Designing a minibinder against a small CPxCG-related zinc finger protein

The target is a small CPxCG-related zinc finger protein from the Terrabacteria group.

Target sequence: MEEPEPLYVDCRTCGSAVPTGLRLTIQIYELDPEEGRELTCPNCGTRDTYTKATFHILSTTIIR

Starting binder: SPKRALRYMKDQYDQLKDDFEDIREEVEKTGDVSDLRKLKRNVEIYHRKYEEVADYYINEEGNVSDDMEDEFDDVLDDMEDLRDKIEDLLAAH

This is the structural model for those sequences.
């Protein structure tokens, strides 16, 4: 049984992958699309707010 | 709610489809399939999740309308078609 994939956003400042702490579960599909999550980029330190529309699994970060 | 889930599924599909169109252009120009292989893996992961989400709403409660059941089936078909297009492009290169 495989664990669901972790979800990331692209940092608005530097473009690096920022972990959301969430995984691609059924609950993500229920998440309020307007709810913002504050995340801090581990590469540049910028804090910003992201909605689930910007979440992706890691292997799509190159494509954007 | 099933409407919220369907909307997110459709938006995710649209993003993946746009990614495929961009990657197809890159593959046709360069012959490099590395991004296409990454997209295939992502589409397979999302398709499996789509099956779980659709099964949850359609079968667990049984109170999804016929129209909404059709919408779930349509977005699953869309993702399967995208997977098939990716596989066809890989086979050609």
């Amino acid at each position: 049984m495989e664990e669901p994939e972790p979800l990331y956003v692209d940092c608005r400042t530097c473009g690096s992958a920022v972990p959301t702490g969430l995984r691609l579960t059924i609950q993500i599909y229920e998440l309020d699309p307007e709810e913002g999550r504050e995340l801090t980029c581990p590469n540049c330190g910028t804090r910003d707010t992201y909605t689930k529309a910007t979440f992706h699994i890691l292997s799509t970060t190159i494509i954007r | 709610s099933p409407k919220r889930a369907l909307r997110y599924m459709k938006d995710q599909y649209d993003q993946l489809k746009d990614d495929f169109e961009d990657i197809r252009e890159e593959v046709e120009k360069t012959g490099d399939v590395s991004d296409l292989r990454k997209l295939k893996r992502n589409v397979e992961i999302y398709h499996r999740k789509y099956e779980e989400v659709a099964d949850y709403y359609i079968n667990e409660e049984g109170n999804v309308s016929d129209d909404m059941e059709d919408e779930f089936d349509d977005v699953l078909d869309d993702m399967e078609d995208l997977r098939d297009k990716i596989e066809d492009l890989l086979a050609a290169h």

All structures here are computer models, and every effect on binding is predicted from them, not measured.

Round 1 makes four swaps in the binder: p.Tyr8Glu, p.Leu39Val, p.Ile45Arg and p.Tyr57Lys. On the first helix, Tyr8 rests against target Ile28, Tyr29 and Lys52, hydrogen-bonding to the Lys52 backbone. On the second, Leu39 meets target Ile63, Ile45 meets target Glu5 and Ile57, and Tyr57 hydrogen-bonds to target Glu30. Predicted binding drops sharply, and the starting sequence remains the working design. No reliable complex emerges. Replacing packed side chains with charged ones is a plausible cause.

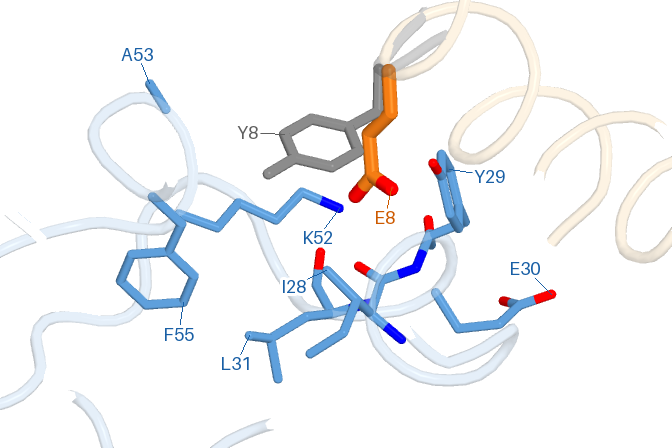
The p.Tyr8Glu variant is laid onto the earlier pose near target Ile28, Tyr29 and Lys52, with the old side chain gray, the new one orange and target residues blue. These views use one predicted model apiece and draw its polar contacts as dashes; the description keeps to bonds found in a majority of the models.

Round 2 tries p.Gln15Ile, p.Asp19Glu, p.Arg48Pro and p.Tyr50Arg. Gln15 has no lasting partner, Asp19 touches target Ile63, Arg48 forms a salt bridge with target Glu2, and Tyr50 lies against target Tyr29. The variant's predicted affinity decreases greatly, and it is dropped. Its placement is uncertain, perhaps because proline both removes the salt bridge and disrupts the second helix.

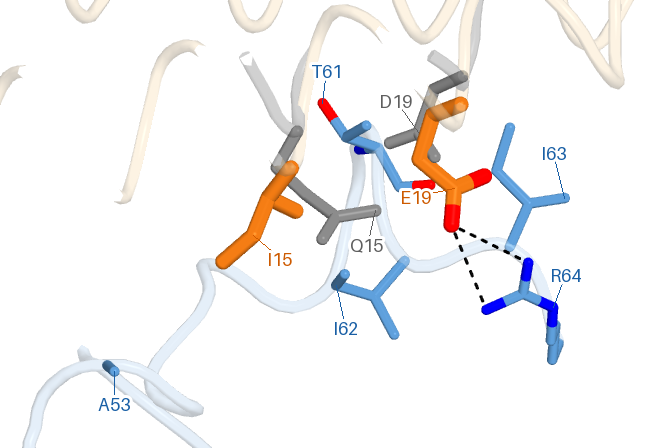
The swaps p.Asp19Glu and p.Gln15Ile are shown with target Ala53, Ile62 and Ile63.

Round 3 pairs p.Lys38His with p.Tyr57His on the second helix. Lys38 only grazes target Ser59 and Ile62, while Tyr57 packs against and hydrogen-bonds to target Glu30. On this prediction, the pair would make binding stronger, and it enters the working design. His38 lies against target Ser59 and Thr60 and hydrogen-bonds to the backbone of Leu58 and Thr60. His57 keeps the bond to target Glu30, and binder Glu52 gains contact with target Ile26. A compact ring engaging exposed backbone, where a flexible lysine did little, may explain the gain, though neither swap is tested alone.

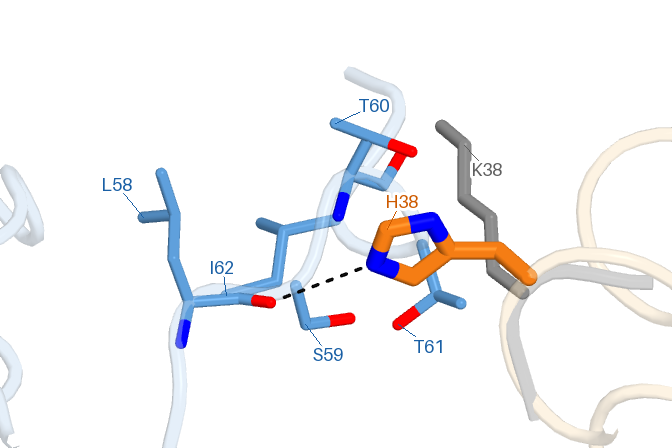
The swap p.Lys38His is shown with target Leu58, Ser59 and Thr60.

Round 4 applies p.Arg48His and p.Glu52Ser, at the salt bridge to target Glu2 and the contact with target Ile26. Modelled association is strongly disfavored relative to the working design, which stands. There is no dependable pose. Both replacements are shorter and histidine is mostly uncharged, so both contacts may be lost.

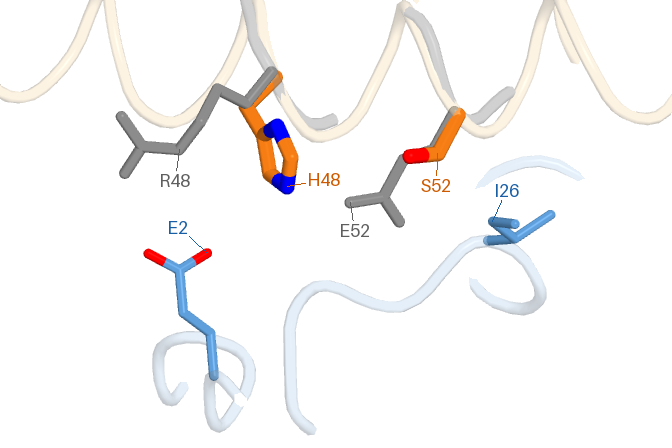
The p.Arg48His and p.Glu52Ser variant is laid onto the earlier pose beside target Glu2 and Ile26.

Round 5 brings p.Asn42Asp and p.Tyr46His. Both original residues touch target Ile57; Tyr46 also bonds to its backbone and contacts target Leu24. Given these swaps, predicted binding drops, and neither is kept. Asp42 adds a hydrogen bond to target Ser59, but His46 retains only target Leu24. The smaller ring probably cannot span this hydrophobic patch and reach the backbone.

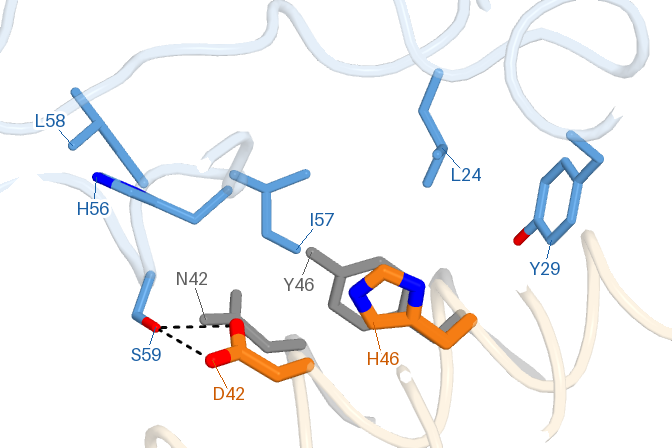
The swaps p.Asn42Asp and p.Tyr46His are shown with target Leu24, Ile57 and Ser59.

Round 6 tests p.Ile45Leu and p.Val53Leu. Ile45 sits against target Glu5 and Ile57, and Val53 against target Ile26 and Tyr29. Computed affinity decreases steeply, so the pair is discarded. The binder cannot be placed with confidence. Both sites stay hydrophobic, which suggests a problem of shape: leucine branches farther from the backbone and may crowd the target.

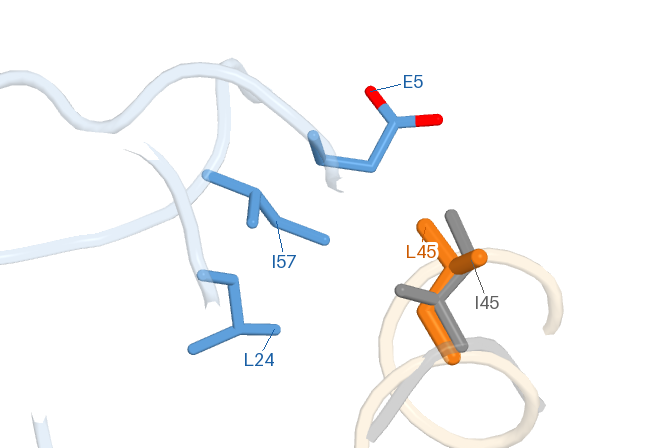
The p.Ile45Leu variant is laid onto the earlier pose near target Glu5, Leu24 and Ile57.

Round 7 combines p.Arg4Leu, p.Ile45Val, p.Tyr50Glu and p.Val53Ala. Arg4 bonds to the target Glu30 backbone and also touches Asp32 and Pro33. Ile45 meets target Glu5 and Ile57, Tyr50 meets target Tyr29, and Val53 meets target Ile26 and Tyr29. On this prediction, binding would be little different, and the working design stays. Leu4 loses the hydrogen bond, Val45 keeps only target Ile57, and Glu50 and Ala53 keep their partners. Binder Ala5 gains a backbone bond to target Tyr29, while binder Lys49 loses one to target Leu24. Gains and losses may cancel, and positions 45 and 53 seem to tolerate trimming.

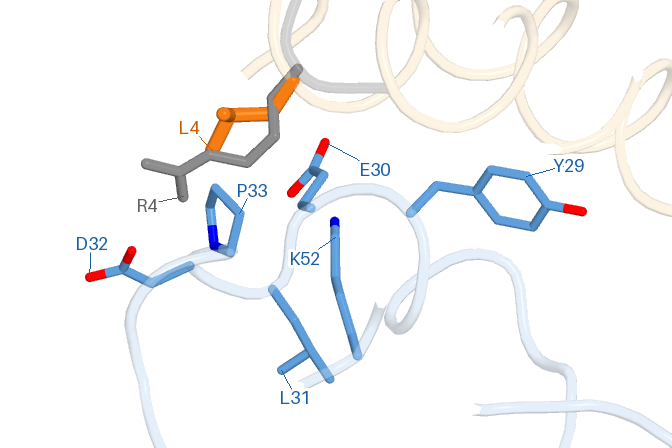
The swap p.Arg4Leu is shown with target Glu30, Asp32 and Pro33.

Round 8 introduces p.Leu39Phe, p.Asn42Ala, p.Lys49Leu and p.Val53Asn. Leu39 now has no consistent partner, Asn42 touches target Ile57, and Val53 touches target Ile26 and Tyr29. Lys49 lies along target Leu24 and Tyr29, bonding to the Leu24 backbone. Predicted association is heavily disfavored, and the set is dropped. No trustworthy pose results. A polar asparagine against target Ile26 is one suspect among several.

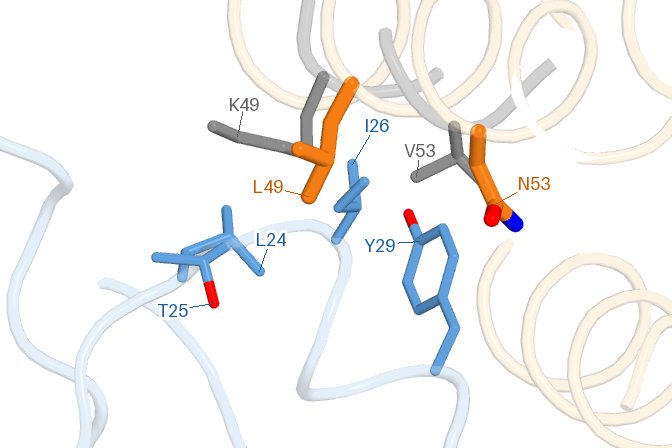
The swaps p.Lys49Leu and p.Val53Asn are shown with target Leu24, Ile26 and Tyr29.

Round 9 makes p.Gln12Met and p.Asp35Ser. Gln12 both contacts and hydrogen-bonds to target Tyr29, while Asp35 brushes target Thr60 and Ile63. Modelled binding drops a long way, and the working design is unchanged. Met12 merely skims target Phe55, Ser35 has no regular contact, and binder Ala5 leaves target Tyr29. Methionine lacks glutamine's amide, which likely loosens the hold on that tyrosine.

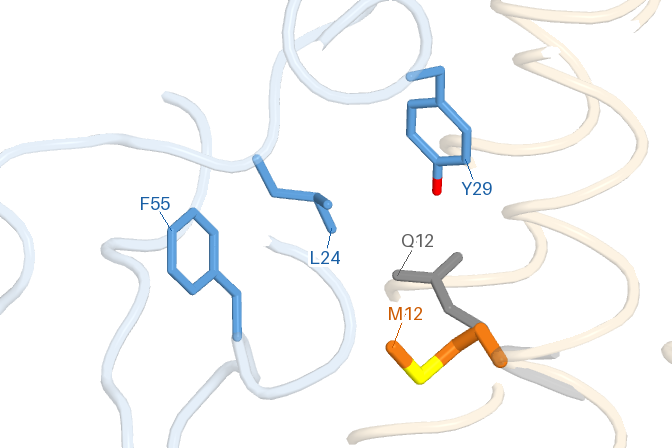
The swap p.Gln12Met is shown with target Leu24, Tyr29 and Phe55.

Round 10 tries p.His38Gln and p.Tyr46Ile. His38 bonds to the backbone of target Leu58 and Thr60; Tyr46 spans target Leu24 and Ile57, bonding to the latter's backbone. Predicted affinity decreases, and both swaps are set aside. Gln38 engages only target Ser59, and Ile46 only target Ile57, without the hydrogen bond. Reduced coverage at both sites is the likely cost.

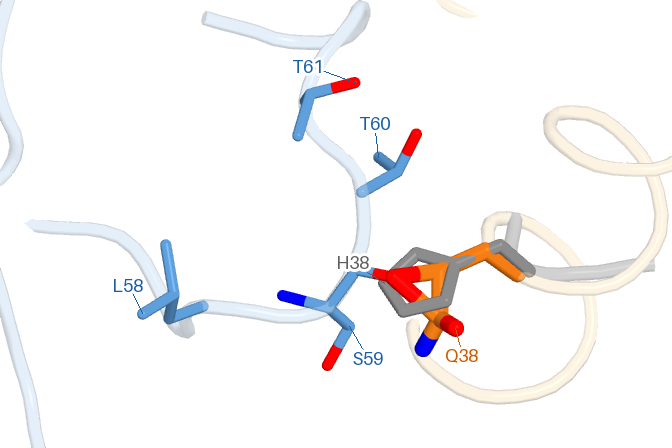
The swap p.His38Gln is shown with target Leu58, Ser59 and Thr60.

Round 11 joins p.Asp35Ser with p.His57Arg. Asp35 lightly touches target Thr60 and Ile63, and His57 hydrogen-bonds to target Glu30. On this prediction, the pair would make binding weaker, so it is not kept. Arg57 forms a salt bridge with target Glu30, and Ser35 just reaches target Ile63. These contacts do not readily explain the loss.

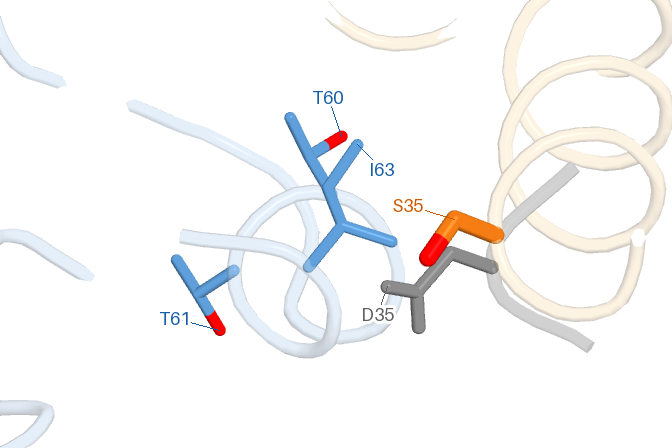
The swap p.Asp35Ser is shown with target Thr60, Thr61 and Ile63.

Round 12 applies p.Ser1Leu and p.Lys49Arg. Ser1 bonds to target Glu30 through its backbone, and Lys49 contacts target Leu24 and Tyr29. Computed association is disfavored relative to the working design, which stands. Leu1 keeps the backbone bond. Arg49 holds target Leu24 and gains a salt bridge to Glu5 but leaves Tyr29, suggesting that packing on this ring is worth more than another charge pair.

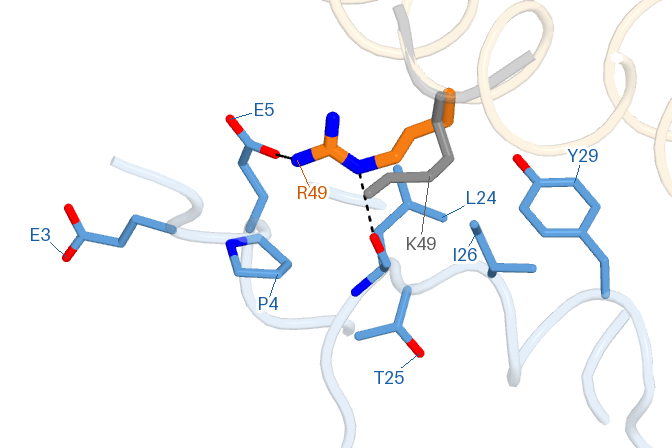
The swap p.Lys49Arg is shown with target Glu5, Leu24 and Tyr29.

Round 13 tests p.Met9Phe and p.Gln15Glu on the first helix. Met9 rests on target Tyr29, and Gln15 grazes target Ala53. Predicted binding drops markedly, and the variant is discarded. It has no well-defined pose. A rigid ring may not fit where methionine bends, or the added charge may be unwelcome near an acidic target.

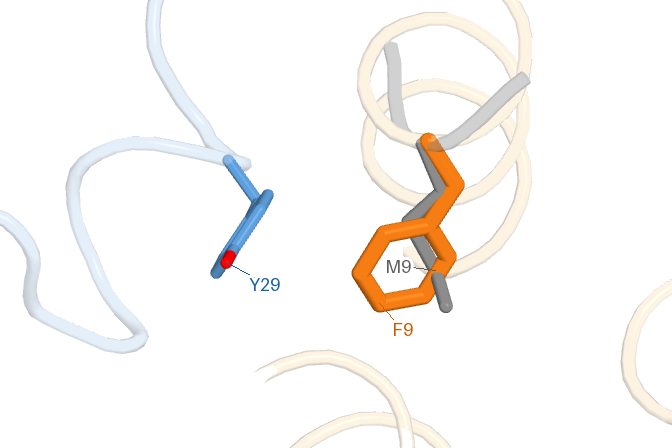
The swap p.Met9Phe is shown with target Tyr29.

Round 14 combines p.Lys3Arg, p.Lys10Arg, p.His38Met and p.Lys49Met. Lys3 and Lys10 make no sustained target contact. His38 bonds to the backbone of target Leu58 and Thr60, and Lys49 contacts target Leu24 and Tyr29, bonding to the Leu24 backbone. The variant's predicted affinity increases, and it becomes the working design. The arginines stay out of contact, and both methionines give up hydrogen bonds for packing: Met38 against target Ser59, Thr60 and Ile63, and Met49 across target Leu24, Thr25, Ile26 and Tyr29. A long, uncharged chain plausibly suits that largely hydrophobic patch, though the credit belongs to the set.

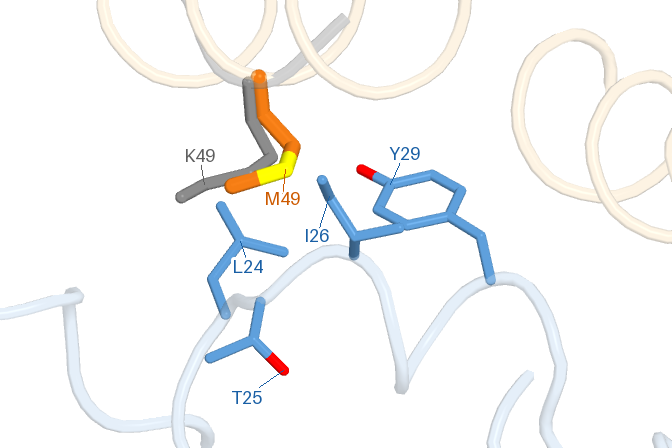
The swap p.Lys49Met is shown with target Leu24, Thr25, Ile26 and Tyr29.

Round 15 brings p.Gln12Val and p.Met38Asn. Gln12 hydrogen-bonds to target Tyr29, and Met38 covers target Ser59, Thr60 and Ile63. On this prediction, binding would be much weaker, and neither swap is kept. No convincing complex forms. Valine, like methionine earlier, cannot replace the amide's bond, and asparagine may cover too little at position 38.

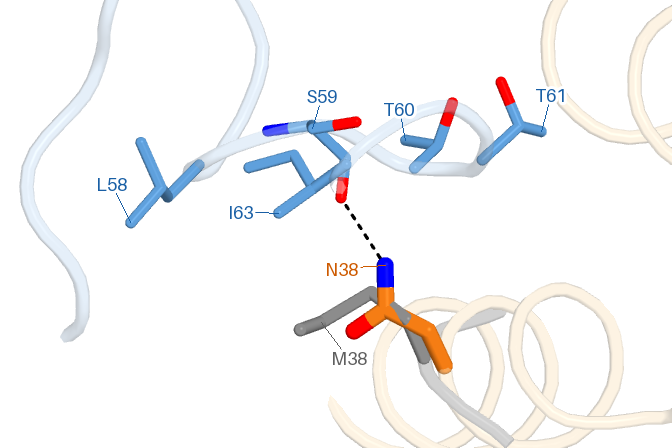
The swap p.Met38Asn is shown with target Ser59, Thr60 and Ile63.

Round 16 makes p.Leu39Phe and p.Tyr50Phe. Leu39 skims target Ile63, and Tyr50 lies against target Tyr29. Modelled association is on par with the working design, which is retained. Phe39 settles against target Ile63, and Phe50 keeps target Tyr29. The hydroxyl at position 50 appears dispensable, and Phe39 alone is unlikely to explain round 8.

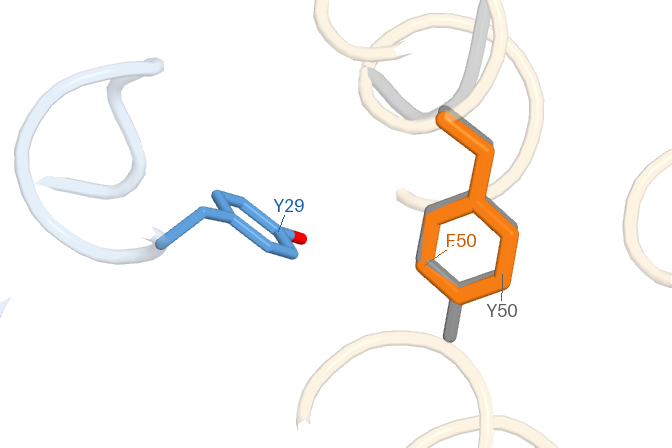
The swap p.Tyr50Phe is shown with target Tyr29.

Round 17 tries p.Arg41Lys and p.Glu52Gly. Arg41 forms a salt bridge with target Glu5, and Glu52 touches target Ile26. Predicted binding drops severely, and the pair is rejected. The pose is unresolved. Lysine keeps the charge but has less reach, while glycine removes a side chain and may destabilize the helix.

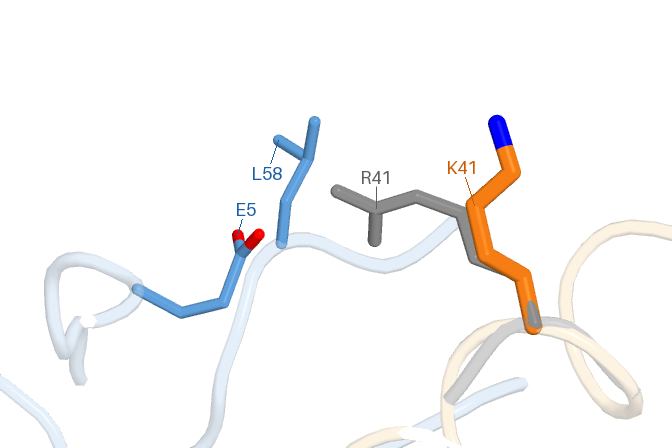
The p.Arg41Lys variant is laid onto the earlier pose near target Glu5 and Leu58.

Round 18 introduces p.Glu26Leu, p.Val33Thr, p.Asp35Asn and p.Glu44Arg. Only Asp35 has a steady contact, a hydrogen bond to target Thr60. Computed affinity increases, and all four swaps join the working design. Asn35 keeps that bond, Leu26 brushes target Ile62, and Thr33 and Arg44 stay clear. So little change in contacts does not account for the gain, but shedding negative charge may help against an acidic target.

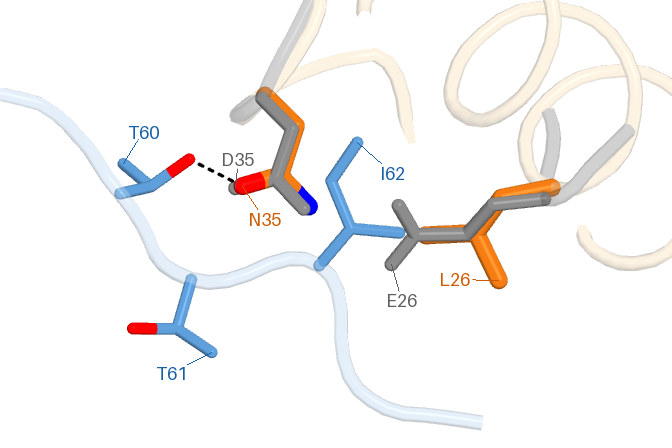
The swaps p.Asp35Asn and p.Glu26Leu are shown with target Thr60, Thr61 and Ile62.

Round 19 applies p.Tyr8Trp, p.Tyr46Leu, p.Tyr50Asp and p.Glu52Ile. Tyr8 meets target Ile28, Tyr29 and Lys52, and Tyr46 meets target Leu24 and Ile57. Tyr50 touches target Tyr29, and Glu52 target Ile26. On this prediction, binding would be far weaker, and the working design stands. The binder shifts: Trp8 moves to target Leu7, Leu24, Ala53 and Phe55, and Ile52 spreads over target Leu24 to Ile26 and Tyr29. Leu46 and Asp50 disengage, and binder Ser1 and Arg4 lose target Glu30. The new hydrophobic contacts apparently cannot repay those lost.

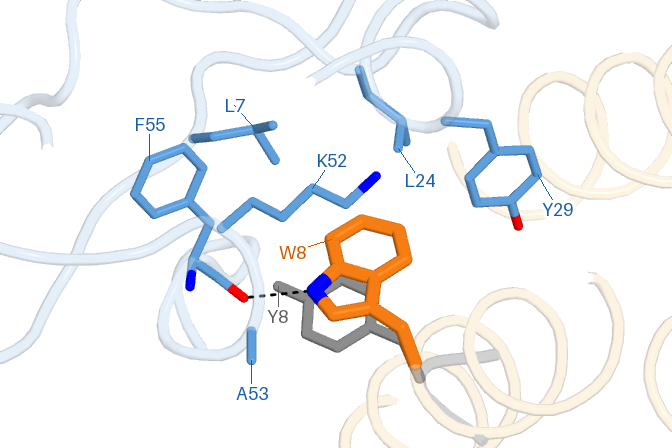
The swap p.Tyr8Trp is shown near target Leu24, Ala53 and Phe55, with the old binder laid onto the new pose.

The best design overall comes from round 18 and carries the swaps of rounds 3, 14 and 18, with methionine superseding histidine at position 38. Its modelled interface is confident, and its predicted binding is far better than at the start.

Final binder: SPRRALRYMRDQYDQLKDDFEDIRELVEKTGDTSNLRMLKRNVRIYHRMYEEVADYHINEEGNVSDDMEDEFDDVLDDMEDLRDKIEDLLAAH

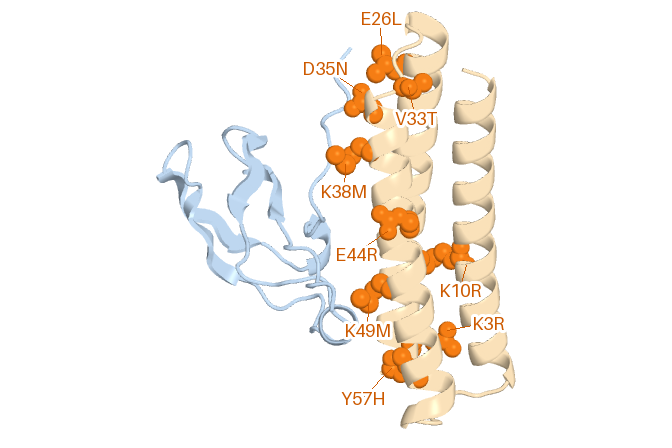
The whole final complex shows the target in pale blue and the binder in pale orange, with side chains that differ from the start as orange spheres.

The predictions favor a binder that encloses target Tyr29 and covers Leu24, Ile26 and Ile57. On the binder, that means tyrosine at 8, flexible methionine at 9 and 49, a hydrogen-bonding glutamine at 12, and tyrosine at 46 to reach the target Ile57 backbone. Positions 45 and 53 suit compact hydrophobic residues, Glu52 is best left against target Ile26, and position 50 is more forgiving.

Around this center, the predictions favor binder Met38 and Asn35 at target Thr60, Arg41 and Arg48 facing target Glu5 and Glu2, His57 at target Glu30, and less negative charge at the periphery. They argue against proline or glycine in the second helix, extra bulk at 8, 9 or 53, and trading packing for a salt bridge. Because swaps always come in groups, each single-position preference remains an inference.